# Fitting a nanobody to a PepSY domain-containing protein

A binder at this site has to cover oily side chains while also satisfying charged groups and backbone atoms that would otherwise bond with water. The target is a PepSY domain-containing protein from Thermaceae, and the binder is a nanobody. All structures and binding effects here are computed, and none is measured.

Target sequence: MGLEQALEVAQRYLEQRPEPYKAELKYKRREGWLVWEFRLGGFEVWVDAQNGRVNYLRPRPIPPHARRPHLPFQQALSLARTLVPQVEKLELKPKEGLLIWEVRGGPQEIWLDAQSGRVLRRNP

Starting nanobody: QVQLQESGGGLVQAGSSLRLACAATGSIDIILRMGWYRQAPGKQRGMVAIIKLLGATKYADSVKGRFTISRDNAKNTVYLQMNSLKPEDTATYYCHARIQLPVGGGPELFHYWGQGTQVTVSS

A model of the two together, with the target as the first chain:
């Protein structure tokens, strides 16, 4: 199940459509689940990537950096998709005095300036 | 088990105000939605107002501007402030909630209803 499909599941479960400041495909080793982990609306939500169920919902206070001006998640996702074939992580983070969207897809890790969308770093 | 208990109904004159309360008790993880529905004799139960986990609200057109829903998360309680009451608002008012309970293998959602509280508005 892809990121946008899993995000739709999370938002339907909440009956509201907050934008996430984190989406990440993770293997939860203790539970044995492959999940999309979202942080949105003051909550952390896991959507099972295999069966599409919400496996987890708990309060997670929105961090101060996520309240700073930044490109919306959907704009950052659109940019990330021009750079990696499959977005496995998109997370708003403070790094080296900047606010970034951290992108991961396969072997690639990319930093986008969270306000302009400019590529700050690629590895490789 | 979860139980919903309504209070605050009564008989009032048109133009008056009432405040309804609904308290949820029992083994509750997260309340995703609470709200009020009403039913007059011979009619189907209809939505009046709901408030969702993240604070969004929805109202029936017939009550917009007169009714306000609010929530106290610490008390698991939802309120309906009813101003400028009309005879047409006469109904039994029911509390409804969508509540997440913990179960093995992940959370599940359940729907709960209160027993109802009568609101009667005389002309």
């Amino acid at each position: 199940m892809g990121l946008e499909q899993a995000l739709e599941v999370a938002q339907r479960y909440l009956e509201q459509r907050p934008e996430p400041y984190k989406a990440e495909l993770k293997y939860k080793r203790r539970e044995g689940w492959l999940v999309w982990e979202f942080r949105l609306g003051g909550f952390e939500v896991w959507v099972d990537a295999q069966n599409g169920r919400v496996n987890y919902l708990r309060p997670r206070p929105i961090p101060p950096h996520a309240r700073r001006p930044h490109l919306p998640f959907q704009q950052a996702l659109s940019l990330a998709r021009t750079l990696v074939p499959q977005v496995e992580k998109l997370e708003l983070k403070p790094k080296e005095g900047l606010l970034i969207w951290e992108v991961r897809g396969g072997p690639q890790e990319i930093w986008l300036d969270a306000q302009s969308g400019r590529v700050l770093r690629r590895n490789p | 088990q979860v139980q919903l208990q309504e209070s605050g109904g009564g008989l009032v004159q048109a133009g008056s105000s009432l405040r309804l309360a609904c308290a949820a008790t029992g083994s509750i993880d997260i309340i995703l939605r609470m709200g009020w529905y009403r039913q007059a004799p011979g009619k189907q139960r209809g939505m009046v107002a709901i408030i969702k986990l993240l604070g969004a609200t929805k109202y029936a057109d017939s009550v917009k501007g007169r009714f306000t829903i609010s929530r106290d998360n610490a008390k698991n309680t939802v309120y309906l402030q009813m101003n400028s009451l009309k005879p047409e608002d006469t109904a039994t008012y029911y509390c409804h909630a969508r509540i997440q309970l913990p179960v093995g293998g992940g959370p599940e959602l359940f729907h709960y209803w209160g027993q109802g509280t009568q609101v009667t508005v005389s002309s």

Numbering runs sequentially along each chain, without an antibody scheme. The site includes the target's helical Y13, loop residues E15 and Q16, and strand residues F43 and L57. Replacements are always in the binder, and each variant is compared with its parent, the best design so far.

## I30W/Q100F

I30 in CDR1 rests on target L57. Q100 in CDR3 also touches L57 and hydrogen-bonds to target Y13. What does I30W/Q100F do to predicted affinity?

Prediction: Lowers it sharply. W30 reaches target F43, L57 and P59 and bonds to the L57 backbone, while F100 lies against Y13 and L57. Losing the hydrogen bond to Y13 may outweigh the added packing, though either replacement could be responsible.

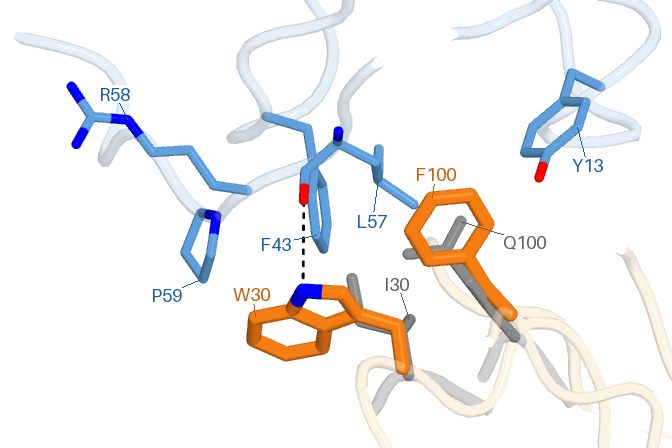
I30W/Q100F near target Y13, F43 and L57, with old side chains gray, new ones orange and target residues blue. Dashes in these pictures mark polar contacts in a single prediction; the discussion ignores those that don't recur across predictions.

## R98Q/L109T

In CDR3, R98 forms a salt bridge with target E15, and L109 leans on target Y13. Predict the direction in which R98Q/L109T shifts affinity.

Prediction: Steeply downward. No reliable binding pose emerges. Glutamine lacks the positive charge and threonine offers less oily surface, so both may contribute.

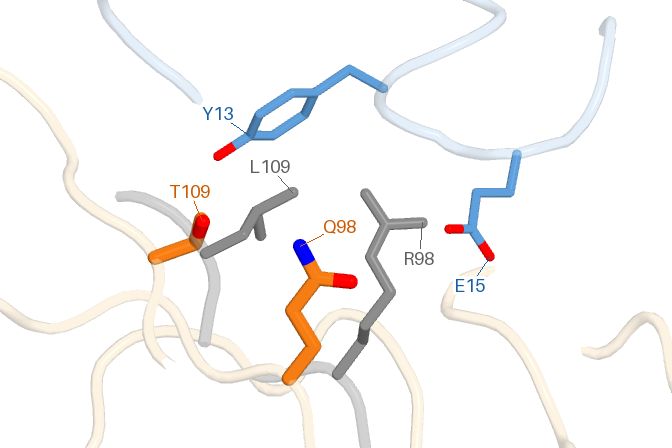
R98Q/L109T beside target Y13 and E15.

## K52Y/L109F

K52 in CDR2 lies along target E15 and Q16, bonding to the E15 backbone, while L109 touches target Y13. Is the interaction likely to be reinforced by K52Y/L109F?

Prediction: Yes, likely reinforced, and this variant becomes the parent. Y52 covers the same residues without the backbone bond, and F109 stays on Y13. Binder A56 loses touch with Q16, and binder Q100 with L57. Broader aromatic surfaces may compensate, but the gain belongs to the pair.

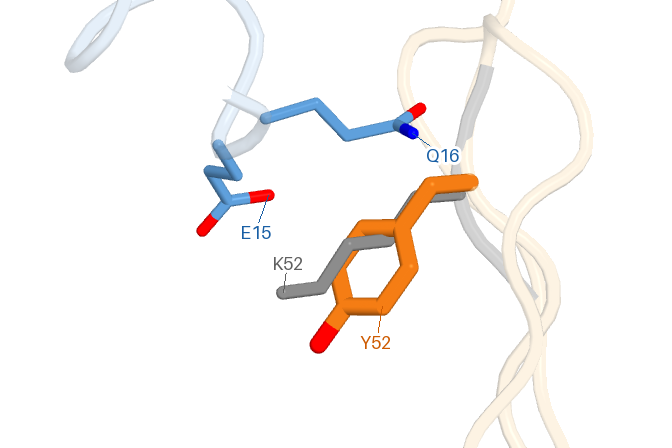
K52Y beside target E15 and Q16.

## L32S/L54I

L32 in CDR1 contacts target Y13. L54 in CDR2 nestles among target Q16, P18, G41 and F43, its backbone hydrogen-bonded to Q16. What does L32S/L54I do to predicted affinity?

Prediction: Lowers it greatly, leaving the binder's placement uncertain. Serine removes hydrophobic surface, and isoleucine branches closer to the backbone than leucine. Either could spoil the fit.

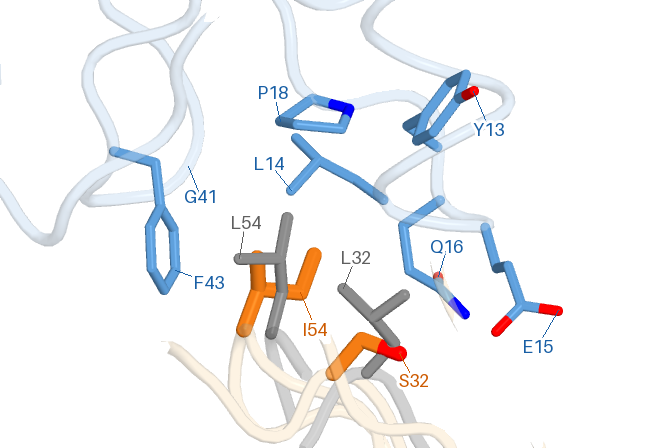
L32S/L54I with target Y13, Q16, P18, G41 and F43.

## L54W

Here only L54 changes, in its niche between the target's Q16 loop and F43. Predict which way L54W shifts affinity.

Prediction: Far downward, with no dependable pose. The niche probably suits leucine's shape and cannot accommodate an indole ring.

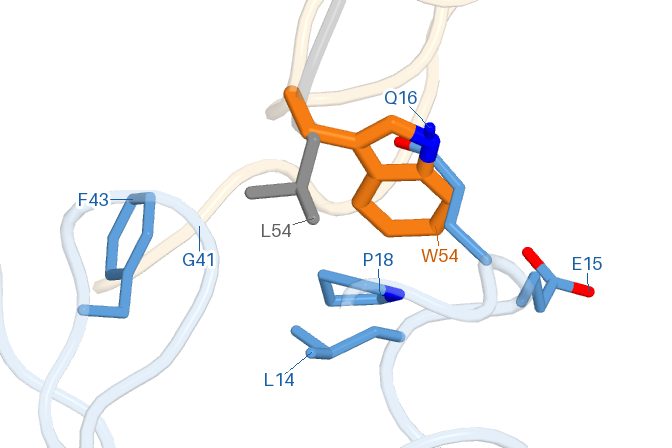
L54W laid onto the parent's pose, near target Q16, P18, G41 and F43.

## I30V/L54I

I30 sits on target L57, and L54 against target Q16, P18, G41 and F43. Is I30V/L54I likely to reinforce the interaction?

Prediction: No, likely badly undermined. The complex cannot be modelled with confidence. L54I now appears in two unfavorable variants, which suggests that branching matters there, although it is never tried alone.

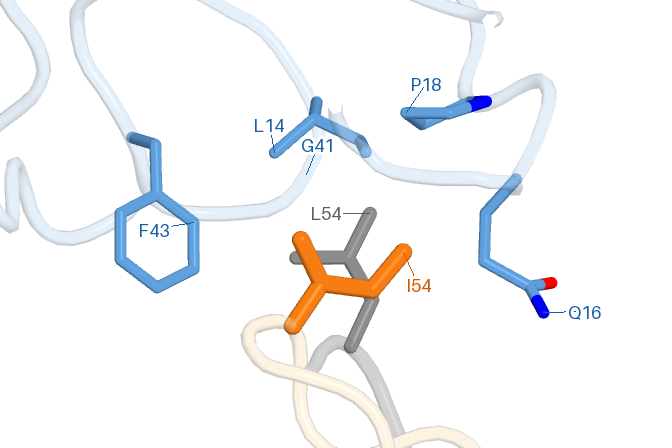
L54I among target Q16, P18, G41 and F43.

## Y52W

The ring of Y52 covers target E15 and Q16. What does Y52W do to predicted affinity?

Prediction: Lowers it sharply, and no clear binding arrangement remains. Tryptophan may be too wide to lie along this loop.

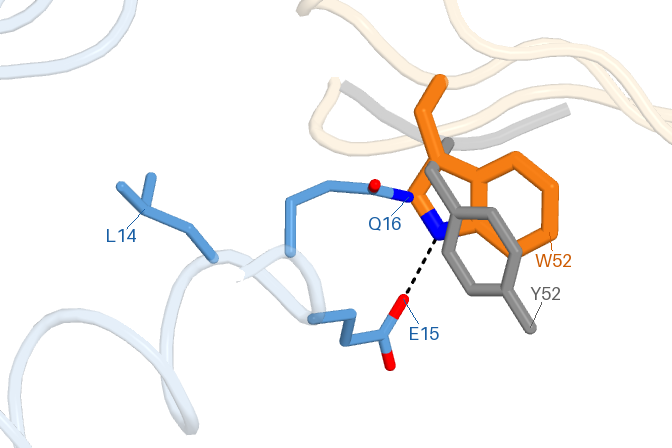
Y52W beside target L14, E15 and Q16.

## Q100M

In this parent, Q100 hydrogen-bonds to target Y13. Predict the direction in which Q100M shifts affinity.

Prediction: Strongly downward, without a trustworthy pose. Methionine is similar in size but lacks the amide, suggesting that this position needs hydrogen bonding as well as bulk.

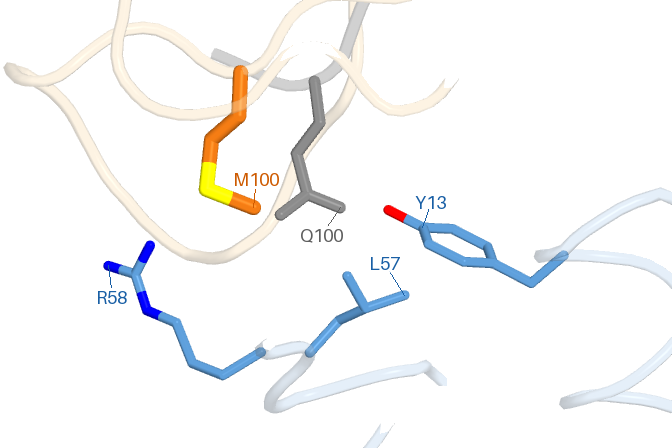
Q100M near target Y13, L57 and R58.

## Y52G

Glycine removes the side chain that Y52 lays across target E15 and Q16. Is Y52G likely to reinforce the interaction?

Prediction: No, likely much weakened. The binder finds no convincing placement. Glycine probably leaves a gap and loosens CDR2, so this position seems sensitive to too little bulk as well as too much.

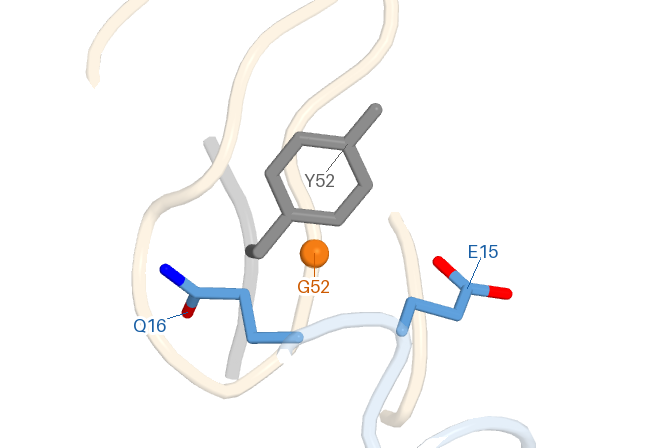
Y52G beside target E15 and Q16.

## F109V

F109 rests against target Y13. What does F109V do to predicted affinity?

Prediction: Raises it, and V109 is carried forward. Valine still touches Y13, while binder Q100 regains target L57 and binder P107 leaves target V54. A compact hydrophobic group may let CDR3 settle more comfortably.

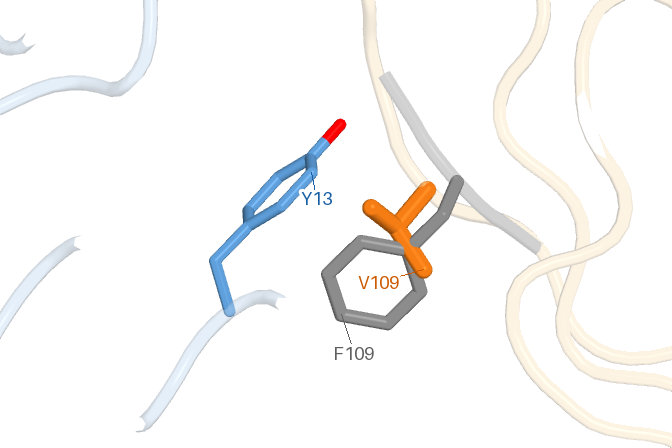
F109V against target Y13.

## I30E/V109Y

I30 and V109 make hydrophobic contacts with target L57 and Y13, respectively. Predict which way I30E/V109Y shifts affinity.

Prediction: Steeply downward, with the pose unresolved. Glutamate puts a charge at an oily contact, and tyrosine restores bulk where valine outperforms phenylalanine. Their effects cannot be separated.

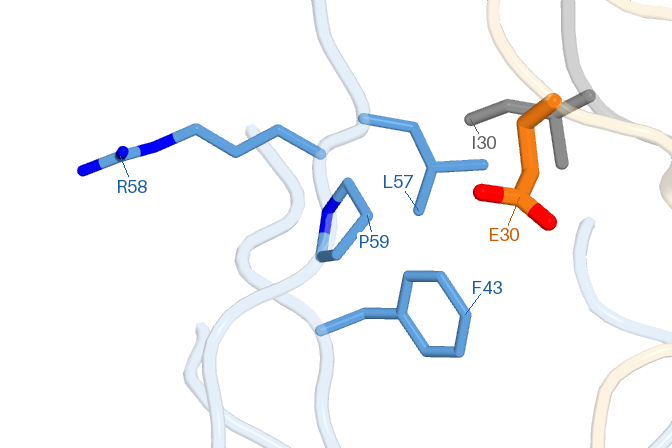
I30E near target F43, L57, R58 and P59.

## D29W

D29 in CDR1 forms a salt bridge with target R58. Is D29W likely to reinforce the interaction?

Prediction: No, likely severely undermined. W29 bonds to the backbone of target L57, while binder Q100 slips off L57 and binder P107 returns to target V54. The new contacts apparently cannot repay the lost charge pairing.

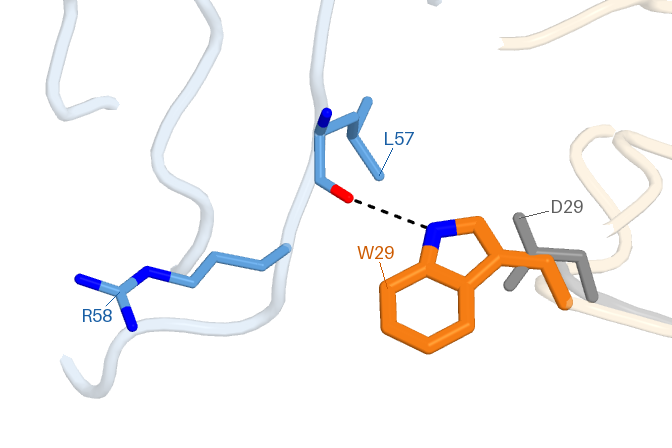
D29W beside target L57 and R58.

## G106L

G106 in CDR3 has no lasting contact with the target. What does G106L do to predicted affinity?

Prediction: Raises it, and L106 joins the parent. Leucine reaches W33 and N55 on the target's strands. It probably buries surface that glycine leaves unused, and may also steady the loop.

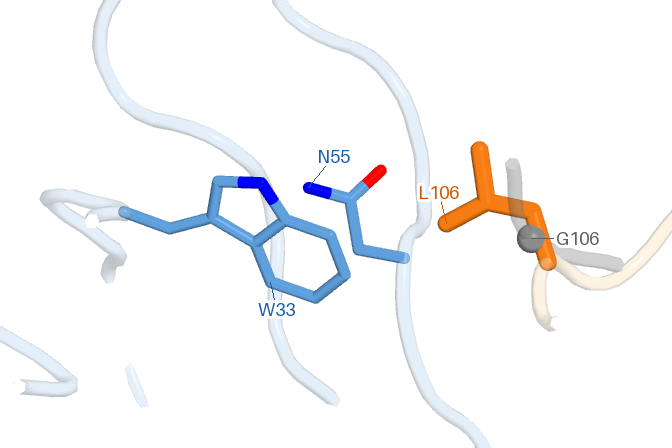
G106L beside target W33 and N55.

## Y52F/Q100K

Y52 covers target E15 and Q16. Q100 now touches target L57 and hydrogen-bonds to both its backbone and Y13. Predict the direction in which Y52F/Q100K shifts affinity.

Prediction: Far downward. F52 keeps tyrosine's contacts, but K100 loses glutamine's bonds and brings a positive charge near target R58. Binder L106 also trades target N55 for R53. Lost bonds and repulsion are plausible causes, though the missing tyrosine hydroxyl may matter too.

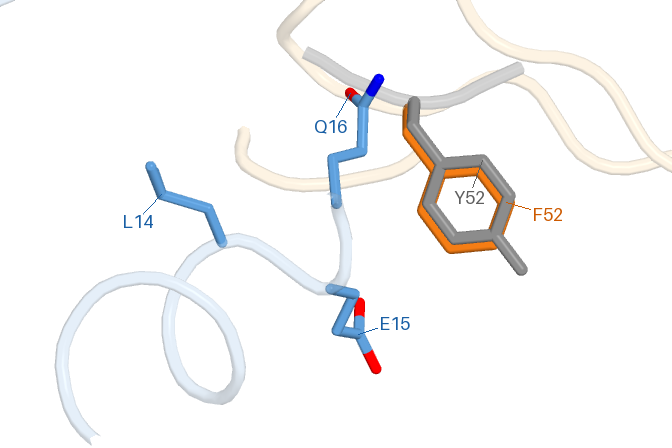
Y52F beside target L14, E15 and Q16.

## R33L

R33 in CDR1 lies against target E15 and forms a salt bridge with it. Is R33L likely to reinforce the interaction?

Prediction: No, likely greatly weakened. L33 only grazes E15. The glutamate appears to need arginine's reach and charge here, even with binder R98 still present.

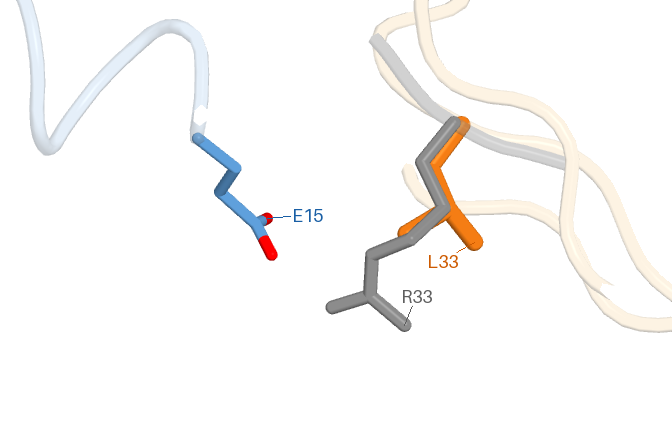
R33L beside target E15.

## Y52R

Y52 spans target E15 and Q16. What does Y52R do to predicted affinity?

Prediction: Nothing meaningful; affinity holds about steady, and the parent keeps Y52. Arginine contacts both residues and bonds to the E15 backbone, as the original lysine does. A long, slender side chain with a polar tip seems able to stand in for tyrosine.

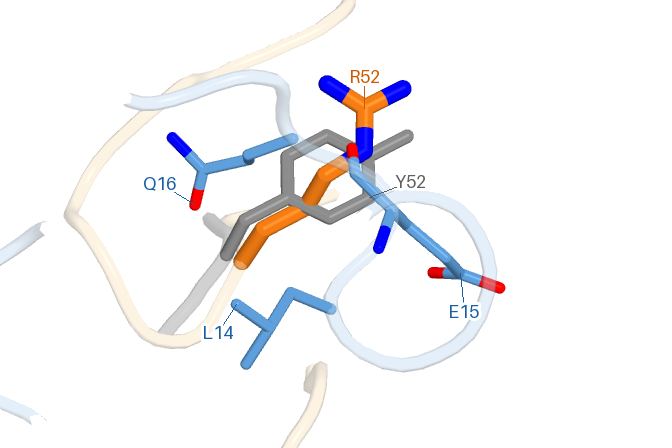
Y52R beside target L14, E15 and Q16.

## G55F/R98S

G55 in CDR2 just brushes target Q16. R98 rests on target E15, pairs with its charge and bonds to the backbone of target Y13. Predict which way G55F/R98S shifts affinity.

Prediction: Downward, so the parent stays. F55 still hardly meets Q16, and S98 holds no stable contact. Losing arginine's interactions is a plausible cause, but replacing glycine could also strain CDR2.

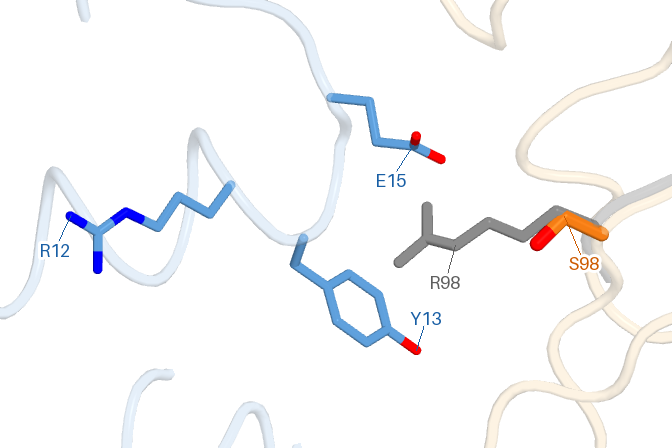
R98S near target R12, Y13 and E15.

## What this target wants from a binder

The best design carries K52Y/G106L/L109V relative to the start. It is predicted to bind far better, with a confidently modelled interface.

Final nanobody: QVQLQESGGGLVQAGSSLRLACAATGSIDIILRMGWYRQAPGKQRGMVAIIYLLGATKYADSVKGRFTISRDNAKNTVYLQMNSLKPEDTATYYCHARIQLPVGGLPEVFHYWGQGTQVTVSS

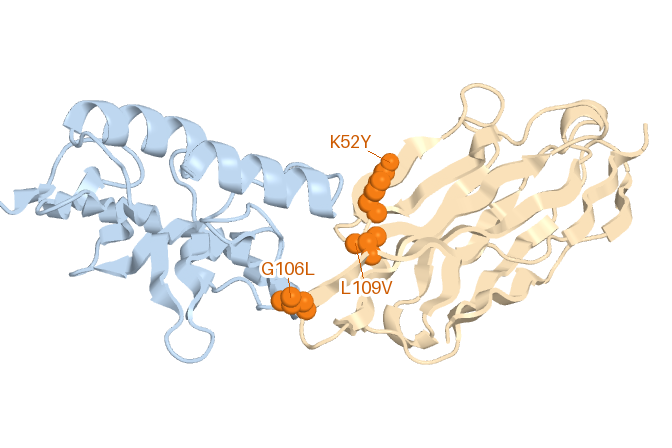
The final complex, with the target pale blue, the binder pale orange and side chains that differ from the start as orange spheres.

The predictions favor keeping complementary charges: binder R33 and R98 against target E15, and binder D29 against target R58. Binder E108 also pairs with target R53, though it is never varied. At binder position 100, glutamine is favored, bonding to target Y13 and the L57 backbone.

Around these polar contacts, the predictions favor aliphatic side chains of modest size. Binder L32 and V109 meet target Y13, binder I30 meets target L57, and binder L106 covers target W33 and N55. Binder L54 fills the niche beside target F43, which binder L53 also touches. Position 52 suits tyrosine or arginine along target E15 and Q16.

The models argue against removing the salt bridges, making position 100 hydrophobic, placing glycine at 52, or putting tryptophan at 29, 52 or 54. With less certainty, because they appear only in pairs, they also disfavor isoleucine at 54, glutamate at 30 and lysine at 100.